Binder variants against the bacterial protein TsaE

A proline in a helical stretch of the target is the landmark of this site, with leucines and acidic residues around it and a strand alongside. The target is TsaE, a bacterial tRNA threonylcarbamoyladenosine biosynthesis protein, and the binder is a 63-residue miniprotein. The structures and binding effects described here all come from prediction, so they are plausible estimates rather than measurements.

The target sequence is: MPSRRLLADETATRTAGGKLARLVKPPLFVALKGELGAGKTTFAGGFAAGLGHKGAVASPTFAMVNEYRKLTPRVVHMDLYRAGPLDLPGLALEEYFEDAGAVCLVEWPENAGDLLPKDRLEVTLHHAKEGRTLAWHGTGARSKALAAKWRP

The starting binder is: FDSAEEAFKEFIEAPRRNPKNAFKIMKEVYAKIRKELSPEQLKEFRRIRKKYAKEKYGIKEIN

Structure prediction before any mutation:
């Protein structure tokens, strides 16, 4: 059964991301799902801040990939909203996913098809009447253990 | 394939010849590449692919 939590506001969404960041050990893949404006980038910003990042975090919609190489672990934040099947051969996403020293946060993971790691934390944000609904589950051993520990 | 460069060109172009099946075709061509290229050629293929990714799509380092 997937876990669920109501997030009252943007600060709660950001805090949930930061709490996850304090629990992670690389490699980790986080699939960030949800409609446009549901808080995926706010969550990613909280995650990066939880690892010590001191600046704004924007979705890398045009660049597709933002690398935070000075963080420990390294963070790779992707937004695949604009990615089509014809882009996948040239994007080399698998090489990021296979990086044992990195945590990948991927918005619009549906566009990567079955290139996604089998062991991934799936995180879904939906609009709710008051705030956001956060749902999460792991798909493999490492992600399931993390999902059980995380208290967003 | 005669070279890593030839393999990469086919990897990019084959899906474009049949866009409706692009993902399937990409997977089939990648499997062929992994089977046919030597370890050294595959290393060069990955280098070419990374360079292409940086040049075509941009990858930003955030400080």
């Amino acid at each position: 059964m997937p876990s669920r939590r109501l997030l009252a506001d943007e600060t709660a969404t950001r805090t949930a991301g930061g709490k996850l960041a304090r629990l992670v050990k690389p490699p980790l893949f986080v699939a960030l799902k949800g409609e446009l404006g549901a808080g995926k980038t706010t969550f990613a910003g909280g995650f990066a801040a939880g690892l010590g990042h001191k600046g704004a975090v924007a979705s890398p919609t045009f660049a597709m990939v933002n690398e935070y190489r000075k963080l420990t672990p390294r963070v790779v934040h992707m937004d695949l909203y604009r990615a089509g099947p014809l882009d996948l051969p040239g994007l080399a996403l698998e090489e990021y996913f296979e990086d044992a020293g990195a945590v990948c946060l991927v918005e619009w993971p549906e566009n990567a098809g079955d290139l996604l790691p089998k062991d991934r934390l799936e995180v879904t944000l939906h609009h709710a009447k008051e705030g956001r609904t956060l749902a999460w589950h792991g798909t493999g051993a490492r992600s399931k253990a993390l999902a059980a520990k995380w208290r967003p | 394939f005669d070279s890593a460069e030839e393999a990469f060109k086919e990897f990019i172009e084959a899906p474009r010849r049949n866009p409706k099946n692009a993902f399937k075709i990409m997977k089939e061509v990648y499997a062929k590449i992994r089977k046919e290229l030597s370890p050294e050629q595959l290393k060069e293929f990955r280098r070419i692919r990374k360079k292409y990714a940086k040049e075509k799509y941009g990858i930003k380092e955030i400080n």

The binder's first two helices cover target Pro85, Leu86, Leu88 and Pro89 and reach Asp114 and Leu115. Its third helix lies along the target from Asp87 to Glu95, and its tail pairs with the target strand at Val65 and Glu67. Each candidate is made from the incumbent, the best design so far, and compared with it.

The first candidate puts histidine in place of Tyr57, on the binder's third helix. The tyrosine rests against target Met64, Asp87, Gly90 and Leu91 and hydrogen-bonds to Asp87. After this mutation, the binder shows a large predicted loss in affinity. It can no longer be placed reliably on the target, plausibly because histidine is too short to fill the space and still reach Asp87.

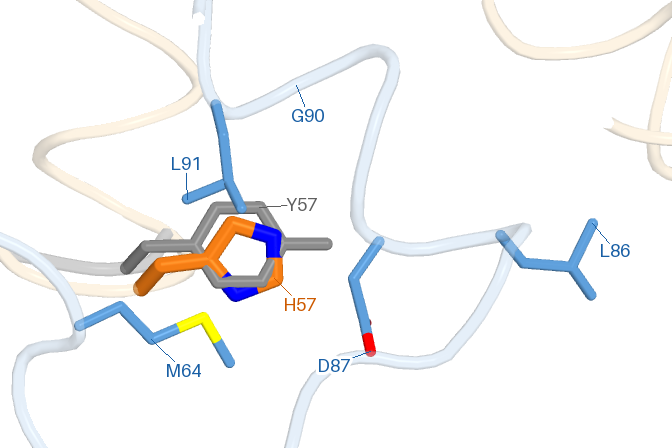
Histidine (orange) in place of binder Tyr57 (gray), with target Met64, Asp87, Gly90 and Leu91 in blue. The close-ups each come from a single predicted structure, whose polar contacts are dashed; the description keeps to bonds found in a majority of the models.

Next comes tyrosine in place of Phe11, which leans from the binder's first helix onto target Pro89. What this produces is weaker predicted binding. There is no dependable bound structure to inspect, but the added hydroxyl may be costly to bury in a nonpolar contact.

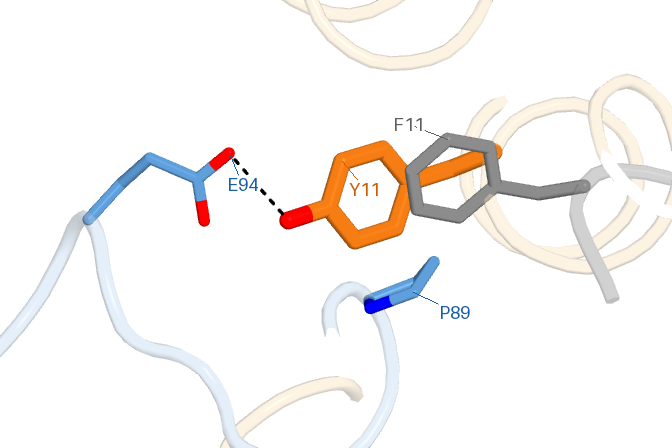
Tyrosine in place of binder Phe11, with target Pro89 and Glu94.

Further along that helix, tyrosine goes in place of Arg16, which lies against target Leu86. This form is predicted to grip the target about as tightly as the incumbent, and arginine stays. The ring also meets Leu86, suggesting that the contact does not depend on charge.

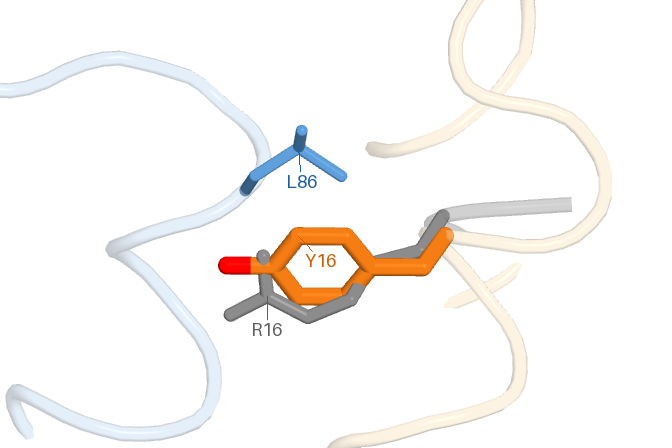
Tyrosine in place of binder Arg16, with target Leu86.

One candidate combines serine in place of Ile12, which touches target Pro89, with histidine in place of Ile62, which meets target Asn66 and Tyr68 and pairs its backbone with Glu67. The variant is computed to bind far worse, and no trustworthy complex emerges. Both mutations trade hydrophobic surface for polarity, and either could be responsible.

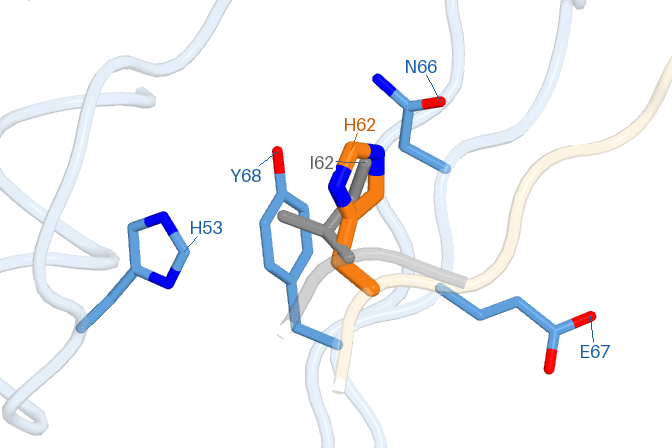
Histidine in place of binder Ile62, with target His53, Asn66, Glu67 and Tyr68.

In the loop before the binder's strand, asparagine goes in place of Ile59, which contacts target Val65 and Glu67. After the change, predicted affinity is about level, and the incumbent stands. Asparagine keeps only the Val65 contact, while binder Lys60 reaches target Asn66 and binder Glu61 nears the like charge of target Glu67. A hydrophobic side chain seems dispensable here.

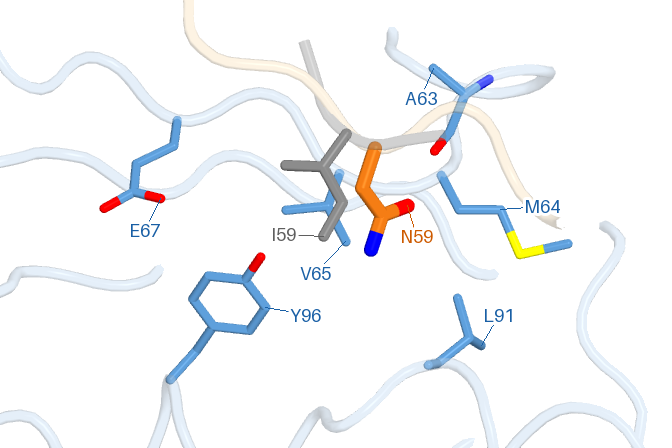
Asparagine in place of binder Ile59, with target Val65, Glu67, Leu91 and Tyr96.

On the binder's second helix, isoleucine goes in place of Phe23, whose ring touches target Leu88 and Gly113. The result is tighter predicted binding, and this candidate becomes the incumbent. Isoleucine keeps Leu88 and exchanges Gly113 for target Pro85. A compact, branched side chain probably fits this nonpolar patch better than a broad ring.

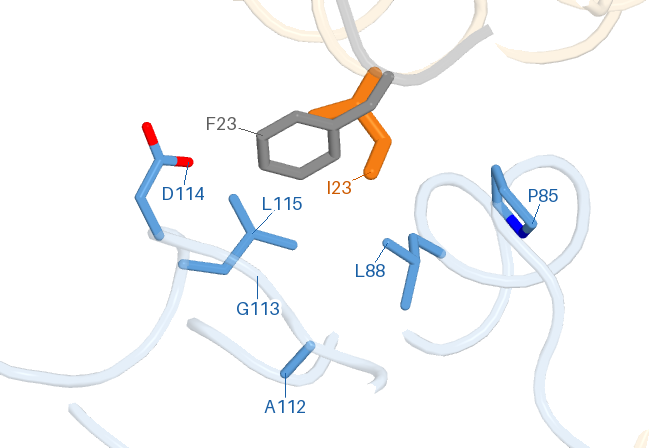
Isoleucine in place of binder Phe23, with target Pro85, Leu88, Gly113 and Leu115.

The next mutation is leucine in place of Phe11, the binder ring beside target Pro89. The leucine form is predicted to grip more tightly and is carried forward with Ile23. Leucine still meets Pro89, and the second helix gains contacts: binder Lys27 with target Leu115, binder Tyr30 with target Glu94, and a salt bridge from binder Arg34 to target Glu98. Less bulk at position 11 may let that helix settle closer.

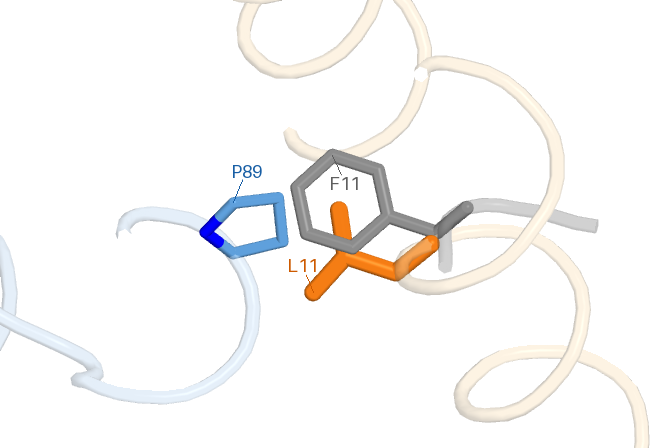
Leucine in place of binder Phe11, with target Pro89.

Leucine then goes in place of Lys27, a second-helix residue that forms a salt bridge with target Asp114 and touches Leu115. This variant is expected to bind about as well and is not kept. Leucine lies against both target residues, so nonpolar contact may make up for the lost charge pair.

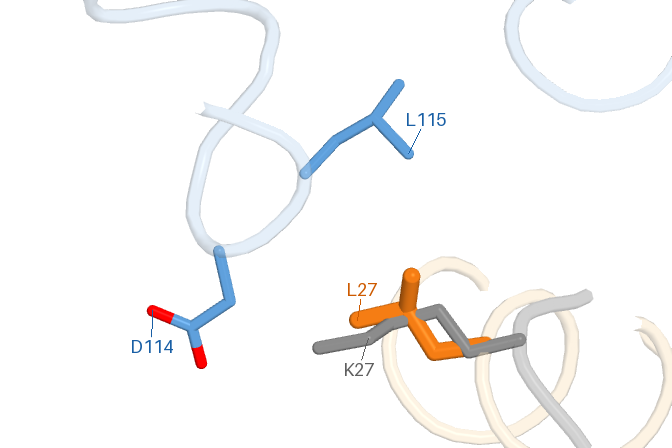
Leucine in place of binder Lys27, with target Asp114 and Leu115.

Near the binder's amino terminus, threonine goes in place of Ser3, a loop residue with no lasting contact with the target. After this mutation, computed affinity is essentially unchanged, and serine stays. Threonine likewise remains outside the interface, which probably explains the indifference.

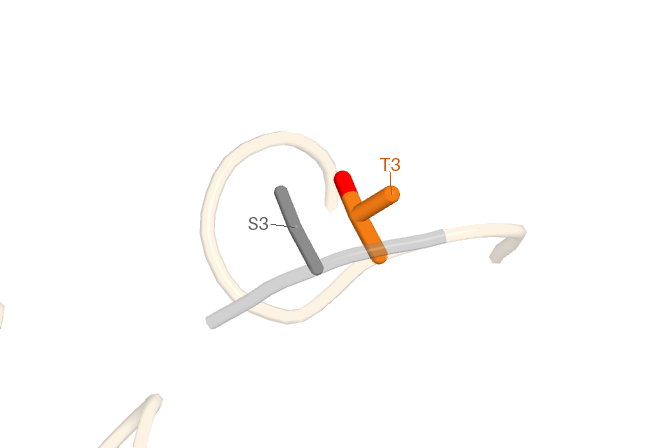
Threonine in place of binder Ser3, with no target residue near enough to show.

Another candidate has threonine in place of Tyr52, which covers target Gly90 from the third helix, and tyrosine in place of Ile59, beside target Val65 and Glu67. What the pair produces is weaker predicted binding. Tyr59 keeps the loop's contacts and hydrogen-bonds to Glu67, and binder Arg46 gains a salt bridge to target Glu95, but Thr52 loses Gly90 and binder Leu11 leaves target Pro89. The lost packing may outweigh the polar gains, though the mutations cannot be separated.

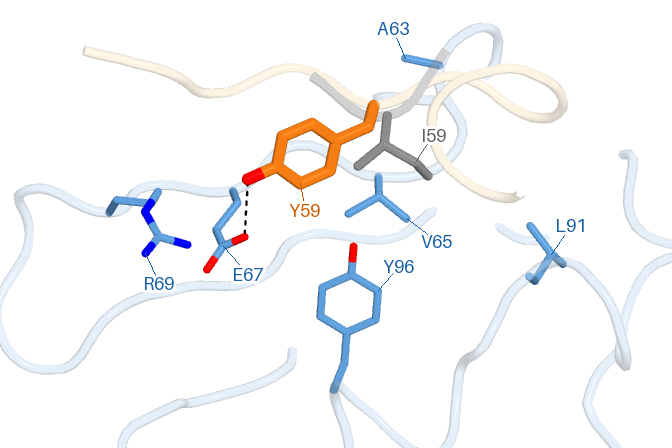
Tyrosine in place of binder Ile59, with target Val65, Glu67, Arg69 and Tyr96.

On the third helix, alanine goes in place of Arg49. In the incumbent, this arginine hydrogen-bonds to the backbone of target Pro89, touches Ala92 and forms salt bridges with Glu94 and Glu95. The alanine form is predicted to grip less tightly. It only grazes Ala92 and Glu95, and binder Leu11 slips off Pro89. Binder Arg34 and Arg46 take up the glutamates, but apparently cannot replace a side chain that ties the acidic patch to the target backbone.

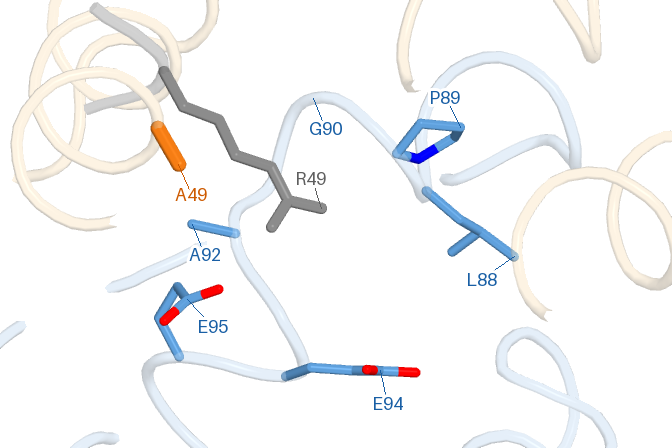
Alanine in place of binder Arg49, with target Pro89, Ala92, Glu94 and Glu95.

Next are isoleucine in place of Leu11, against target Pro89, and leucine in place of Tyr30, against target Glu94. After both mutations, the binder shows a predicted gain in affinity and becomes the incumbent. Leu30 keeps the Glu94 contact, while Ile11 only brushes Pro89 and binder Pro15 now rests on it. The helices may be seating better around the proline, but the credit belongs to the pair.

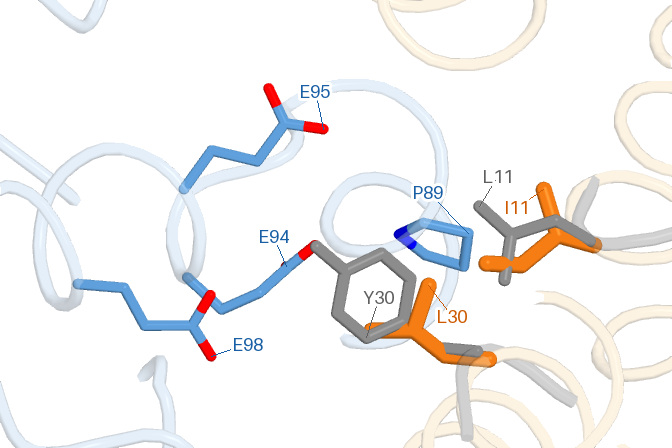
Isoleucine in place of binder Leu11 and leucine in place of Tyr30, with target Pro89, Glu94, Glu95 and Glu98.

Tyrosine in place of Lys27 comes with glutamate in place of Gly58. The lysine bonds to both the backbone and the carboxylate of target Asp114 and touches Leu115, while the loop glycine skims target Ala63. Together they produce weaker modelled binding. Tyr27 keeps those contacts except the salt bridge, Glu58 adds none, and binder Ile12 loses target Pro89. Since leucine was tolerated at position 27, the missing bridge is an unlikely sole cause; ring bulk or added negative charge could contribute.

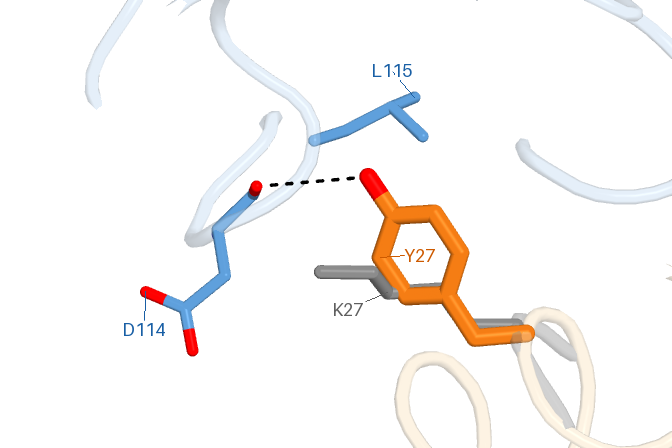
Tyrosine in place of binder Lys27, with target Asp114 and Leu115.

Aspartate in place of Arg49, the partner of target Pro89, Glu94 and Glu95, is joined by alanine in place of Ile59, beside target Val65 and Glu67. This variant is predicted to bind far worse, with no credible docked arrangement. Repulsion between the aspartate and the target's acidic patch is a likely cause, consistent with the smaller loss for alanine at 49, although trimming position 59 may add to it.

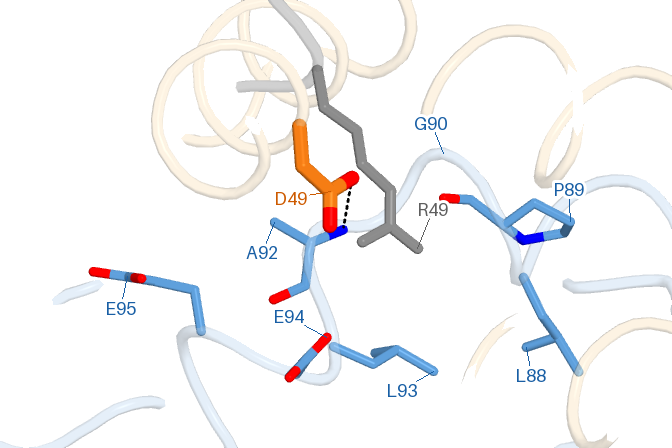
Aspartate in place of binder Arg49, with target Pro89, Ala92, Glu94 and Glu95.

Back on the first helix, valine goes in place of Arg16, the neighbour of target Leu86. The valine form is computed to hold the target about as tightly and is not adopted. It makes only glancing contact with Leu86, which, alongside the tyrosine result, suggests that this position contributes little.

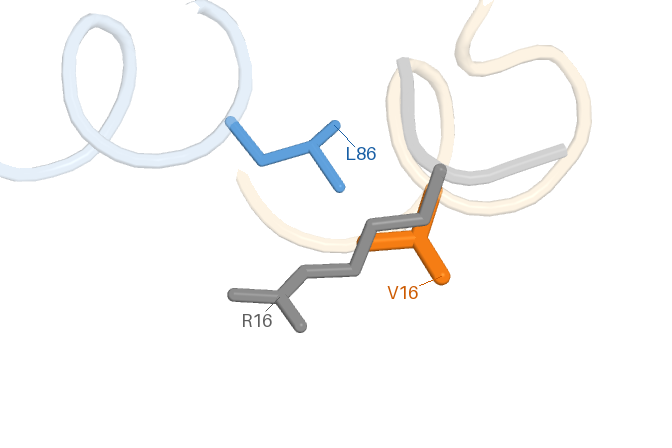
Valine in place of binder Arg16, with target Leu86.

Another pairing puts phenylalanine in place of Ile11, which brushes target Pro89, and aspartate in place of Asn63, the binder's terminal residue, which lies against target Lys70. After these changes, predicted affinity falls sharply. Phe11 rests on Pro89 and Asp63 forms a salt bridge with Lys70, while binder Pro15 loses the proline. The ring may prop the first helix away, as the earlier gain with leucine suggests, but these contacts hardly explain so large a loss, and neither mutation is isolated.

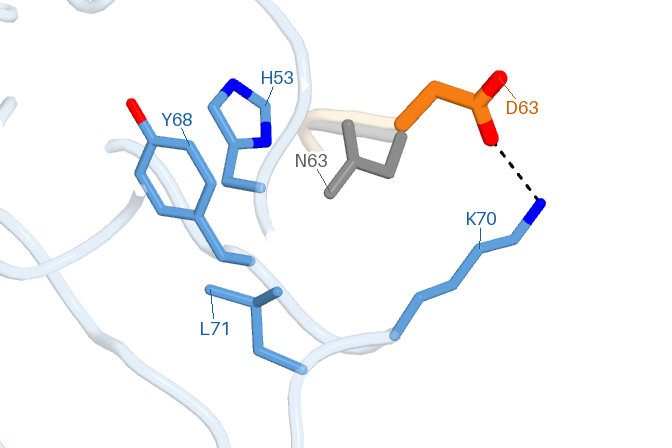
Aspartate in place of binder Asn63, with target His53, Tyr68, Lys70 and Leu71.

Tyrosine goes in place of Lys50, a third-helix residue close to the like charge of target Arg69, along with methionine in place of Gly58, by target Ala63. What this produces is much the same predicted binding, so the incumbent stays. Tyr50 hydrogen-bonds to target Glu67 and Arg69, and Met58 grazes target Phe62 and Ala63. Binder Glu61 loses its salbridge to Arg69, and target Glu95 switches from binder Arg49 to Arg46, so gains and losses may cancel.

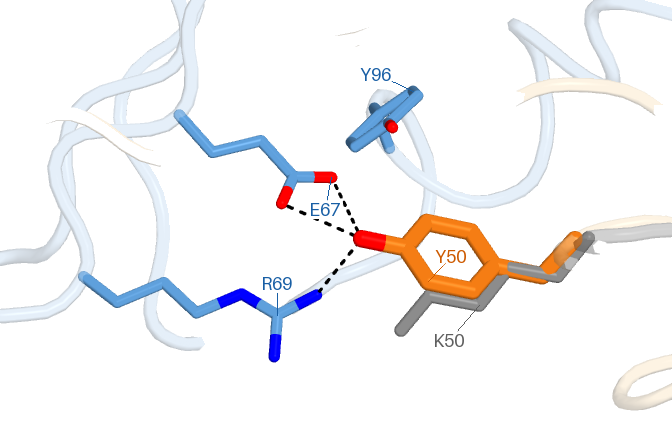
Tyrosine in place of binder Lys50, with target Glu67, Arg69 and Tyr96.

Valine in place of Ile59 shortens the loop side chain that meets target Val65 and Glu67. The variant is expected to bind about as well and is not carried forward. Valine retains only Val65, and binder Ala53 loses target Leu91. As with asparagine, side-chain contact with Glu67 appears optional.

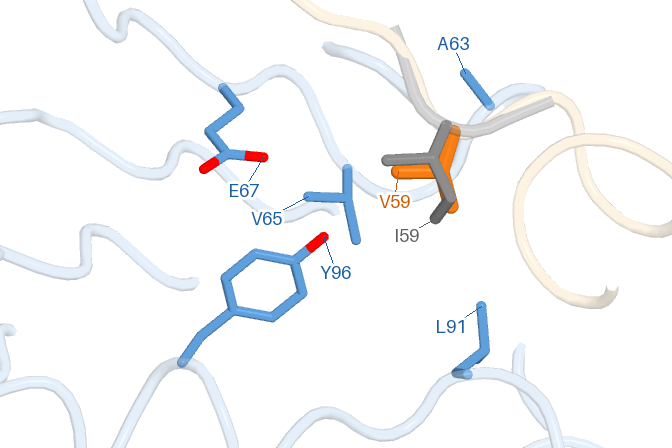
Valine in place of binder Ile59, with target Val65, Glu67, Leu91 and Tyr96.

The best design overall has isoleucine in place of Phe11, isoleucine in place of Phe23 and leucine in place of Tyr30. It is predicted to bind far better than the start, with a confidently modelled interface.

Its sequence is: FDSAEEAFKEIIEAPRRNPKNAIKIMKEVLAKIRKELSPEQLKEFRRIRKKYAKEKYGIKEIN

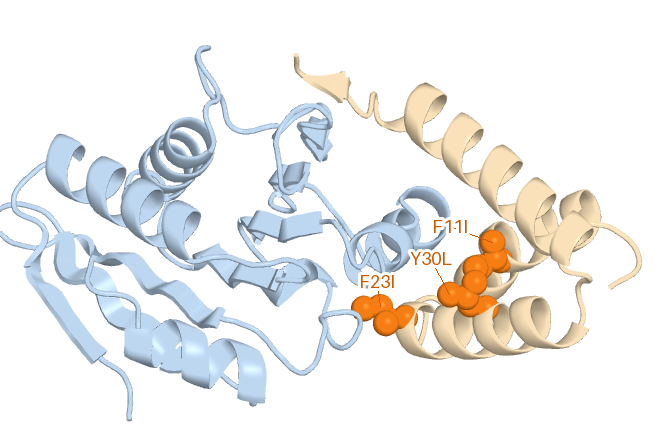
The whole final complex, with the target pale blue, the binder pale orange and the side chains that differ from the start as orange spheres.

Against this target, the predictions favor a close-fitting aliphatic surface around target Leu88 and Pro89, supplied by binder Ile12, Pro15, Ile23 and Met26. Leucine or isoleucine suits binder position 11, and leucine at 30 does well in company with Ile11. They also favor two anchors on the third helix: Tyr57, reaching across target Leu91 to Asp87, and Arg49, linking the Pro89 backbone to target Glu94 and Glu95. The binder's tail stays paired with the target strand, and binder Ile12, Tyr52 and Ile62 look worth keeping, though each was changed only alongside another residue.

Binder positions 3, 16, 27 and 59 tolerate the single substitutions tried, with no predicted gain. What the predictions discourage is aromatic bulk at 11 or 23, histidine at 57, and removing or reversing the charge at 49. A new hydrogen bond or salt bridge seems a poor trade whenever the binder's fit around target Pro89 suffers.